Researcher: The target is a phasin domain-containing protein from Burkholderiales.

Target sequence: MSHAPDTPDTPMSGAHCDEEYSLPCAEALLAGTLALMTGYVQACCDSHRDAMGRKIAANLQMLADAAGFTPHFRTVVWSLQSRWEQQCKARQDVAASAAMVAAEQRRVLWHTAPEAVQ

Starting minibinder: SMMEEIKEKAKEKEQALAIFELFKLAMEILKSSKNEELRKLAVDKSRKAYEYLKKNLKDKLFLEMFKYMYELAKEEAKN

Predicted starting complex, target first:
């Protein structure tokens, strides 16, 4: 058995994610991902935004692997996951470039202001 | 500075893309889920995202697109 049991090809046909179980389920992951996306948009701090973005990508990966979704819904989730991962990588690349520029500027200051170096 | 303006424009584009993805996920939830609390959350988060955009996004074309997407989510929620 290579795929989720008892699920028809209709989306979201299984048990609700608000059961007493401590394990995350698809509906809890969906709710959490919506909340994280909202927080991501409103975040005023790059560190929080980066953390939320990574969590969103992880949630979308878990959703892409979850049982009970139609092929269409799974395709949408894969598309969202791919774009979200690209966005997280782009933020990392921008941050790395800015850090390299700042470090080079500090090195230039050290060599051009000898009175400041004791 | 020019660097700060470039970063601010990149942030606006990034926020618009994230909200577009939020609307896409919310719509798929509304099309597929019978969980009333999840469906209400999808509509609520779509509304909050649109209200945030109205206050913060300068691009009128994006605002009209997102208004339409929010109206689609509200209509789907009736099903």
């Amino acid at each position: 058995m290579s795929h989720a049991p008892d699920t028809p090809d209709t989306p979201m046909s299984g048990a609700h994610c608000d059961e007493e179980y401590s394990l995350p389920c698809a509906e809890a992951l969906l709710a959490g991902t919506l909340a994280l996306m909202t927080g991501y948009v409103q975040a005023c701090c790059d560190s929080h935004r980066d953390a939320m973005g990574r969590k969103i990508a992880a949630n979308l990966q878990m959703l892409a692997d979850a049982a009970g979704f139609t092929p269409h819904f799974r395709t949408v989730v894969w598309s969202l996951q791919s774009r979200w991962e690209q966005q997280c990588k782009a933020r990392q690349d921008v941050a790395a470039s800015a850090a390299m520029v700042a470090a080079e500027q500090r090195r230039v200051l050290w060599h051009t202001a000898p009175e400041a170096v004791q | 500075s020019m660097m700060e303006e470039i970063k601010e424009k990149a942030k606006e584009k990034e926020q618009a893309l994230a909200i577009f993805e939020l609307f896409k996920l919310a719509m798929e939830i509304l099309k597929s889920s019978k969980n009333e609390e999840l469906r209400k959350l999808a509509v609520d988060k779509s509304r909050k995202a649109y209200e945030y955009l109205k206050k913060n996004l300068k691009d009128k074309l994006f605002l009209e697109m997102f208004k339409y997407m929010y109206e689609l989510a509200k209509e789907e929620a009736k099903n």

Modeller: All structures and binding outcomes here are computed predictions, not laboratory measurements.

Researcher: What does E28Y do in the binder's first helix?

Modeller: The mutant is predicted to bind far worse, so the starting design remains our reference. Binder E28 hydrogen-bonds to target H72 and lies against F73 and V76. With tyrosine the model cannot place the binder reliably, so blaming the loss of that bond is only an inference.

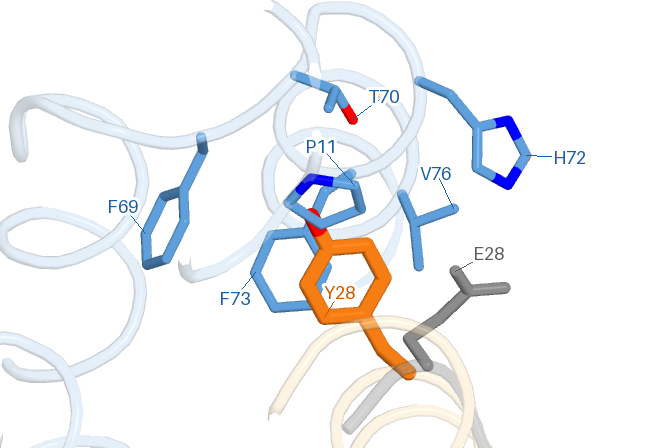
E28Y is overlaid on the earlier pose, with the old side chain gray, the new one orange, and target residues including H72, F73 and V76 blue. Dashes in these pictures mark polar contacts in a single prediction; the text follows the consensus of the predictions, so the two can differ.

Researcher: And F20Y, in the same helix?

Modeller: Predicted binding is improved, and this mutant becomes the reference. The change adds a hydroxyl, but neither ring touches the target consistently in this comparison, so the contacts do not explain the gain.

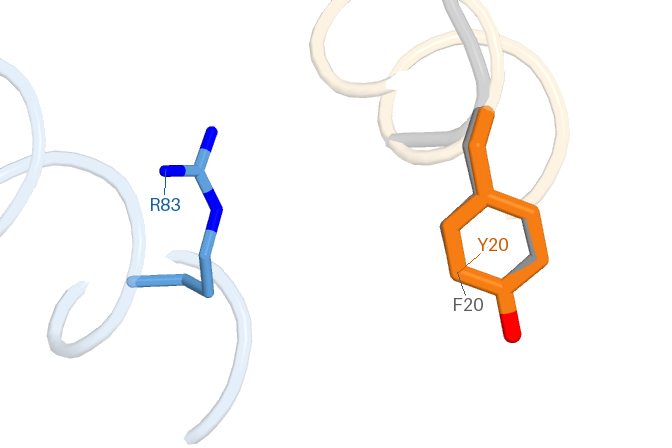
F20Y is shown with target R83.

Researcher: What about A42V, in the second helix?

Modeller: It is predicted to bind worse and is dropped. Alanine only grazes target L34, whereas valine presses against it. Binder Q15 and I29 gain contacts, but binder L25, L38 and K45 lose target T33, L30 and T38, respectively. The extra bulk may unsettle the surrounding fit.

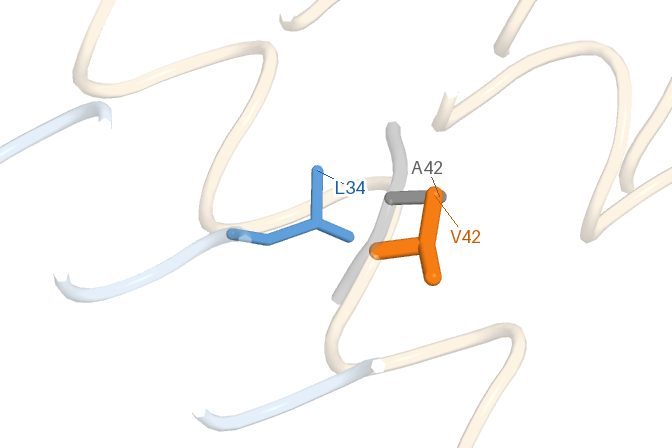
A42V is shown with target L34.

Researcher: How does E14H fare, in the first helix?

Modeller: It is predicted to be very damaging. Binder E14 hydrogen-bonds to target Y40 and Q87 and forms a salt bridge with R91. Histidine merely rests against Q87, probably because a mostly neutral ring cannot stand in for a charged carboxylate.

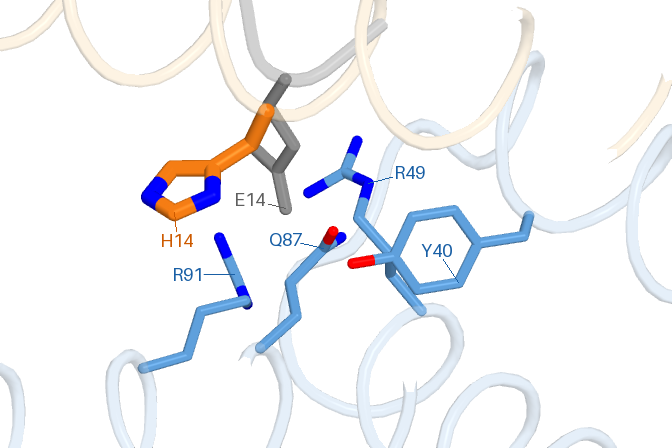
E14H appears with target Y40, R49, Q87 and R91.

Researcher: What happens with A26Y, further along that helix?

Modeller: Predicted binding is sharply reduced. Alanine makes only slight contact with target L34, and the tyrosine mutant has no dependable placement. There may be too little room here for a ring.

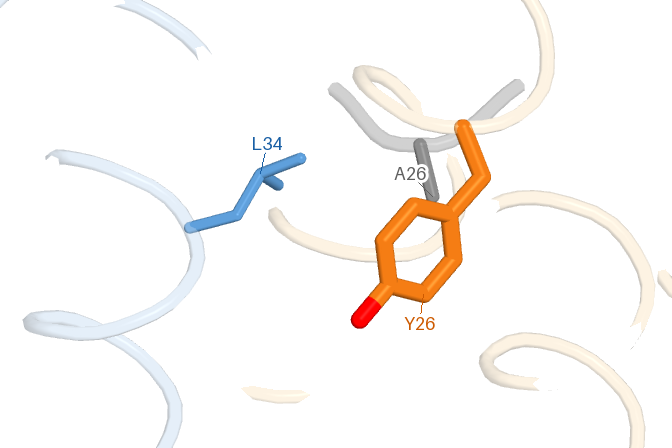
A26Y is shown with target L34.

Researcher: And nearby K24F?

Modeller: By the model, it is much less likely to bind. In the reference, the lysine lies along target V76 and L80. Phenylalanine might seem suited to those hydrophobic neighbours, but the mutant's pose is uncertain and the cause remains unclear.

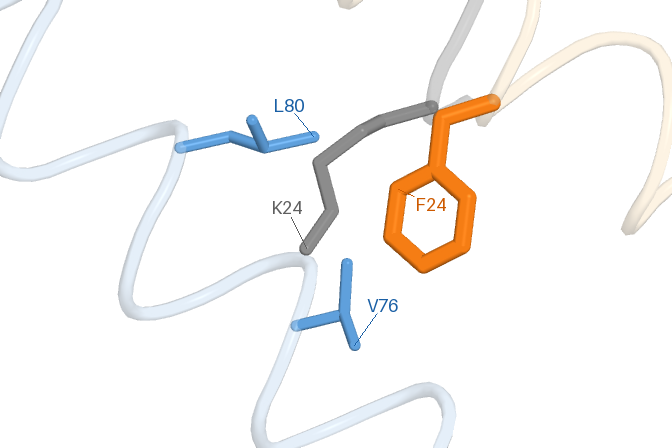
K24F appears with target V76 and L80.

Researcher: What does L25A do next door?

Modeller: It is predicted to impair binding severely. Binder L25 nestles among target T33, L34, M37 and L80, and with alanine no reliable complex emerges. A methyl group is probably too small to fill this largely hydrophobic patch.

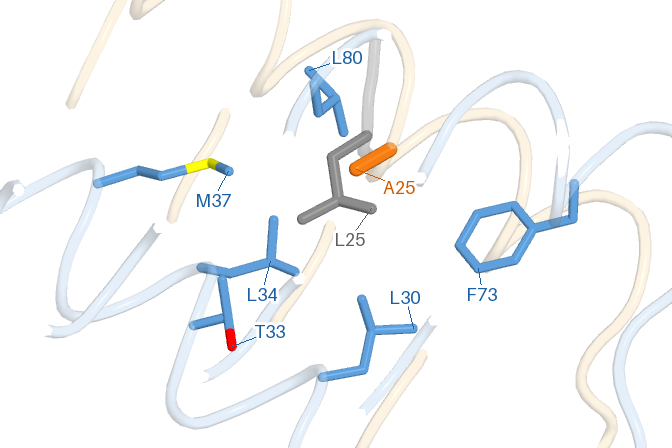
L25A is shown with target residues including T33, L34, M37 and L80.

Researcher: How about E14G?

Modeller: This mutant is predicted to bind far worse. Glycine only brushes target Y40 and Q87, with no hydrogen bonds to them and no salt bridge to R91. Its flexibility may also weaken the helix.

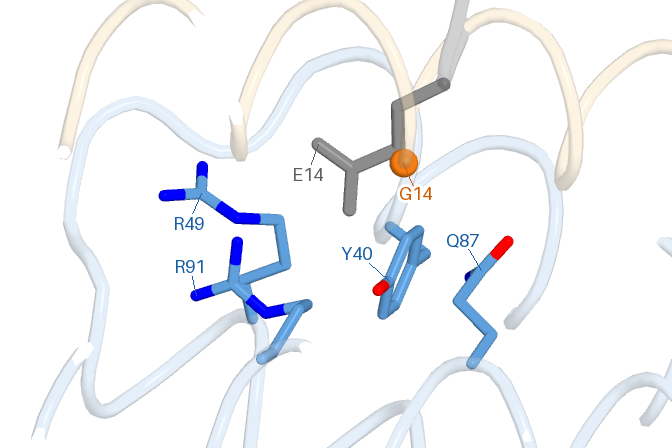
E14G appears with target Y40, R49, Q87 and R91.

Researcher: And E28W?

Modeller: Predicted binding is greatly reduced. Tryptophan meets target F69 and F73 but gives up the H72 hydrogen bond and the V76 contact. Taken with E28Y, this suggests that aromatic bulk is a poor exchange for glutamate's polar interaction.

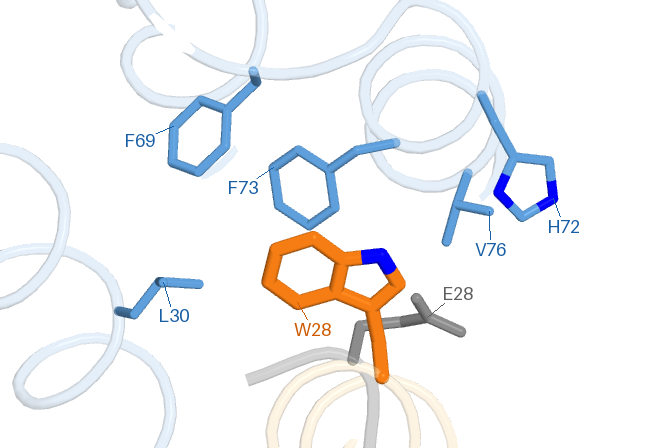
E28W is shown with target residues including F69, H72, F73 and V76.

Researcher: What about A18M, midway along the first helix?

Modeller: It is predicted to be highly damaging. Alanine sits against target Y40 and W84. Methionine keeps both and reaches Q87, but binder L22 loses target L34. The longer side chain may prop the surfaces apart.

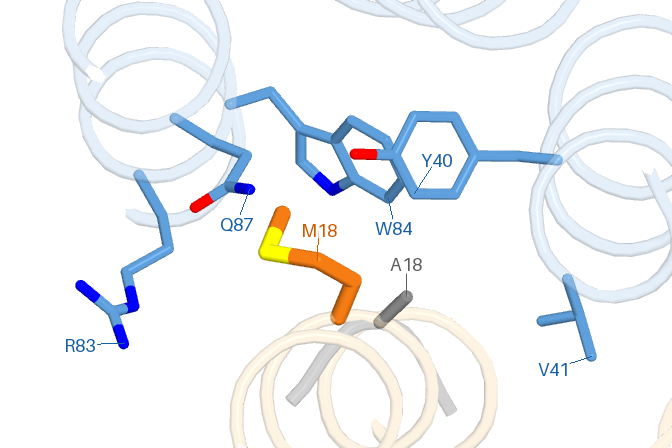
A18M appears with target residues including Y40, W84 and Q87.

Researcher: How does E21W fare, a turn further on?

Modeller: The mutant is far less likely to bind, by the model. Binder E21 touches target L80, forms a salt bridge with R83 and hydrogen-bonds to W84. Tryptophan spreads over those residues and S79 but makes neither polar interaction, and binder L22 again loses target L34. Crowding and lost polar bonding may both contribute.

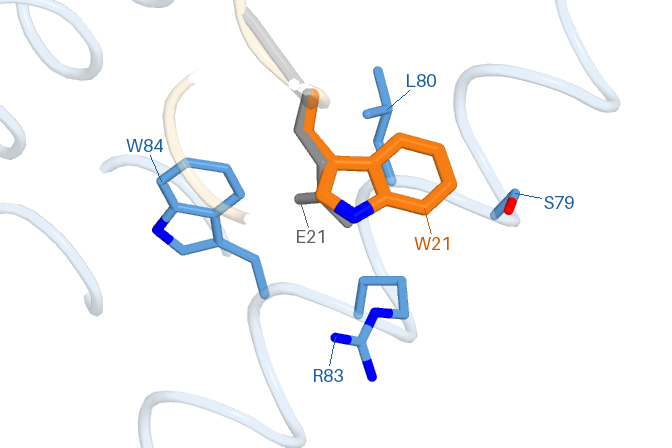
E21W is shown with target S79, L80, R83 and W84.

Researcher: What does E14N do?

Modeller: It is predicted to impair binding greatly. Asparagine is polar, yet shorter than glutamate and uncharged, and it only skims target Y40, Q87 and R91. Together with histidine and glycine, it suggests that this position needs glutamate's reach and negative charge.

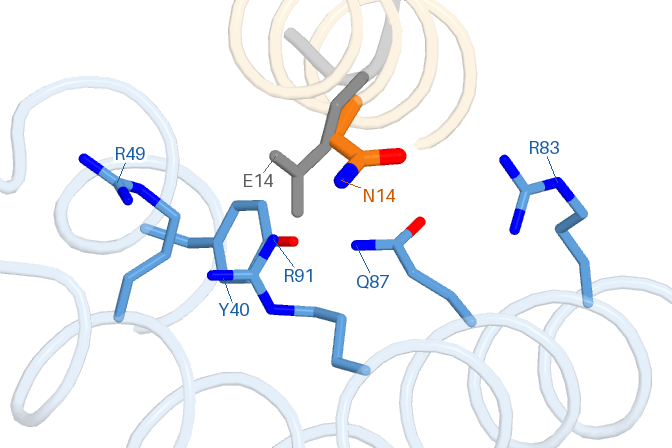
E14N appears with target residues including Y40, Q87 and R91.

Researcher: And L22K, also in the first helix?

Modeller: Predicted binding is much reduced. Binder L22 fits against target L34, M37 and T38, while the lysine mutant cannot be positioned with confidence. Burying a charge on this mostly nonpolar surface is probably costly.

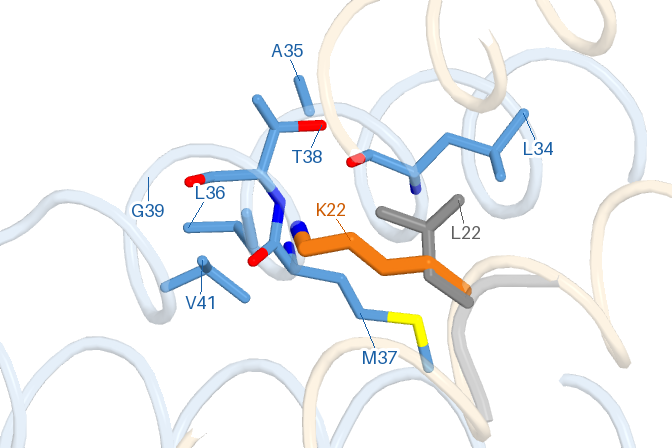
L22K is overlaid on the earlier pose, with target residues including L34, M37 and T38.

Researcher: What about I29M, toward that helix's end?

Modeller: It is predicted to bind far worse. Both side chains contact target L30 and L34, although binder loop residue N35 loses its packing against target E27. That hardly explains so large a drop, but flexible methionine may fit less well than branched isoleucine.

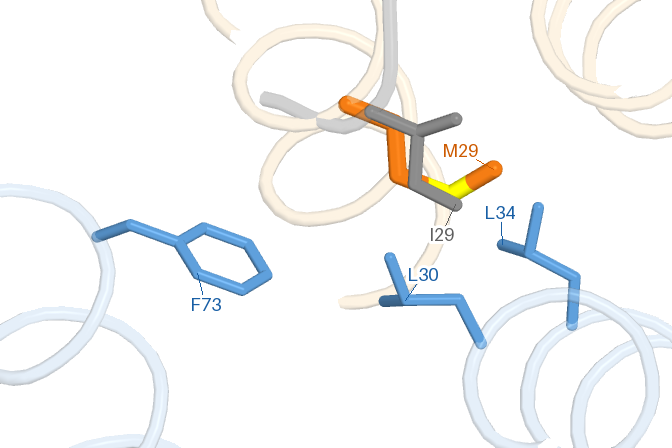
I29M is shown with target L30, L34 and F73.

Researcher: How does L22S compare with the reference?

Modeller: It is predicted to be very damaging. Serine keeps target M37 but loses L34 and T38. The binder also shifts, its E14 losing packing against target R91 and its L25 against target L80. As with lysine, the likely problem is the missing hydrophobic side chain.

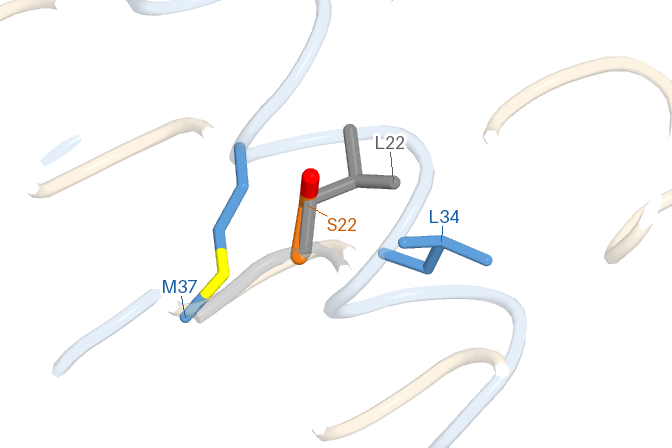
L22S is shown with target L34 and M37, the old binder overlaid on the new pose.

Researcher: And E21S?

Modeller: It is predicted to bind better, and joins F20Y in the reference. Serine gives up the salt bridge to target R83 but keeps the L80 contact and W84 hydrogen bond, and adds M37. Binder K11 now touches target R49, and binder E14 gains a salt bridge to it. There are apparent costs: E14 nears negatively charged target D46 and loses its Y40 hydrogen bond and R91 packing, while binder L25 loses target T33. Set beside E21W, this suggests that a compact partner for W84 matters more than the charge at position 21.

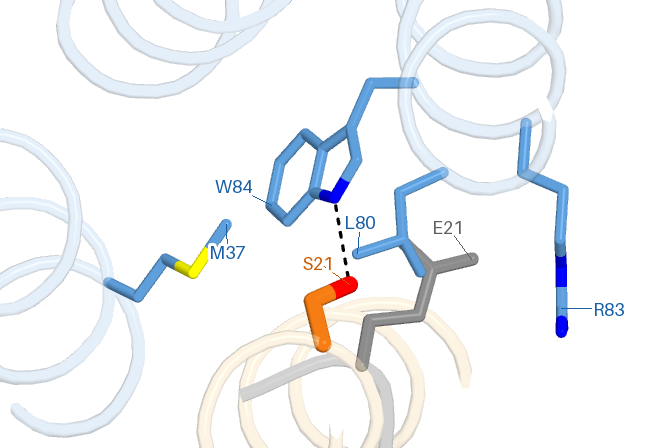
E21S appears with target M37, L80, R83 and W84.

Researcher: What does I19A do, in the same helix?

Modeller: It is predicted to be advantageous and is carried into the reference. Isoleucine rests on target V41, which alanine scarcely reaches. Binder Q15 now settles against V41 and binder L38 against target L30, although binder L25 loses target L30, L34 and F73. Trimming the side chain may let the helices reseat, but these mixed contacts leave the reason open.

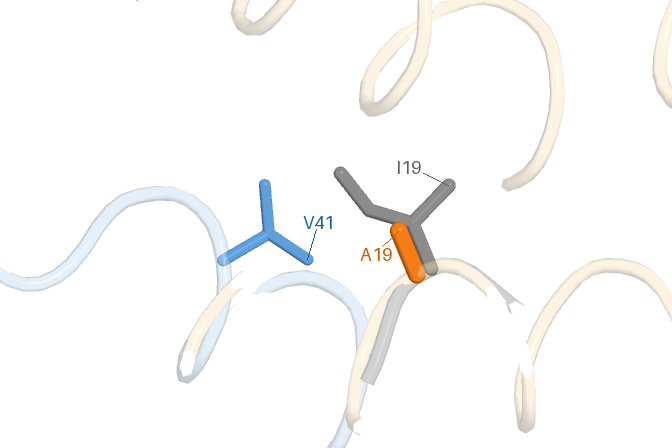
I19A is shown with target V41.

Researcher: How about I29V?

Modeller: Predicted binding is essentially unchanged, so the reference keeps isoleucine. Valine holds target L30 but loses L34, while binder L25 gains target L30, T33 and L34 and releases L80, perhaps compensating. Unlike methionine, valine shares isoleucine's branching near the backbone, which may be what suits this position.

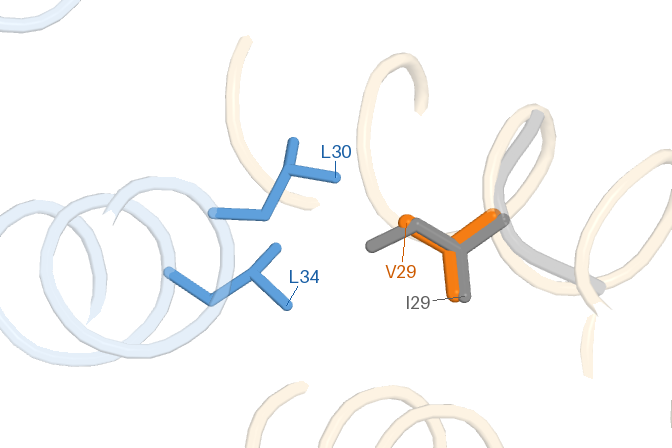
I29V appears with target L30 and L34.

Researcher: And L41W, in the second helix?

Modeller: It is predicted to be tolerated, with no clear gain, and is not kept. Leucine touches target A31. Tryptophan retains that contact, hydrogen-bonds to the A31 backbone and reaches L34. Binder S21 also gains packing against target W84, and binder L25 against target L30 and L34, so added contacts need not improve predicted binding.

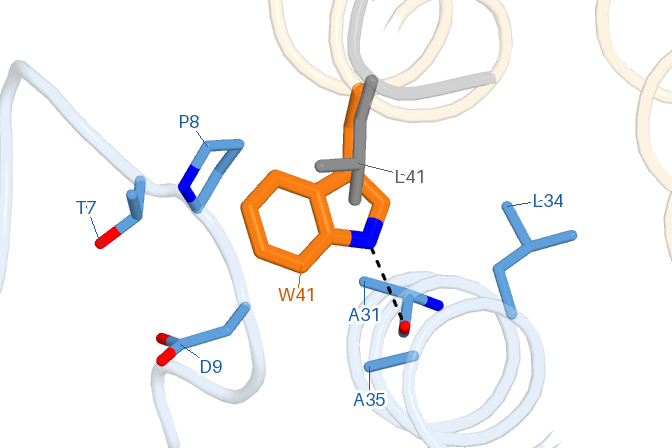
L41W is shown with target residues including A31, L34 and A35.

Researcher: Which design is best overall?

Modeller: The one combining I19A, F20Y and E21S, which is predicted to bind far better than the start. Its interface is modelled with confidence, and in it binder Y20 lies against target L80.

Final sequence: SMMEEIKEKAKEKEQALAAYSLFKLAMEILKSSKNEELRKLAVDKSRKAYEYLKKNLKDKLFLEMFKYMYELAKEEAKN

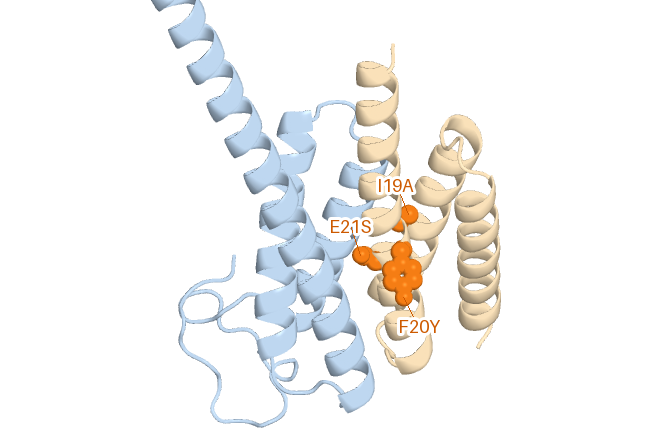
The whole final complex shows the target pale blue and the binder pale orange, with side chains that differ from the start as orange spheres.

Researcher: What does this target want from a binder?

Modeller: The predictions favor a first helix with a hydrophobic centre: leucines at 22 and 25 and isoleucine or valine at 29, facing target L30, L34, M37 and L80. On either side they favor glutamates, at 14 for target R49 and R91 and at 28 for target H72. Small residues suit the neighbouring sites, with serine at 21 bonding to target W84 and alanines at binder positions 18, 19, 26 and 42. Tyrosine is preferred to phenylalanine at 20, and position 41 accepts leucine or tryptophan.

They disfavor aromatic replacements at 21, 24, 26 and 28, methionine at 18 or 29, a polar residue at 22, alanine at 25, and loss of the glutamate at 14.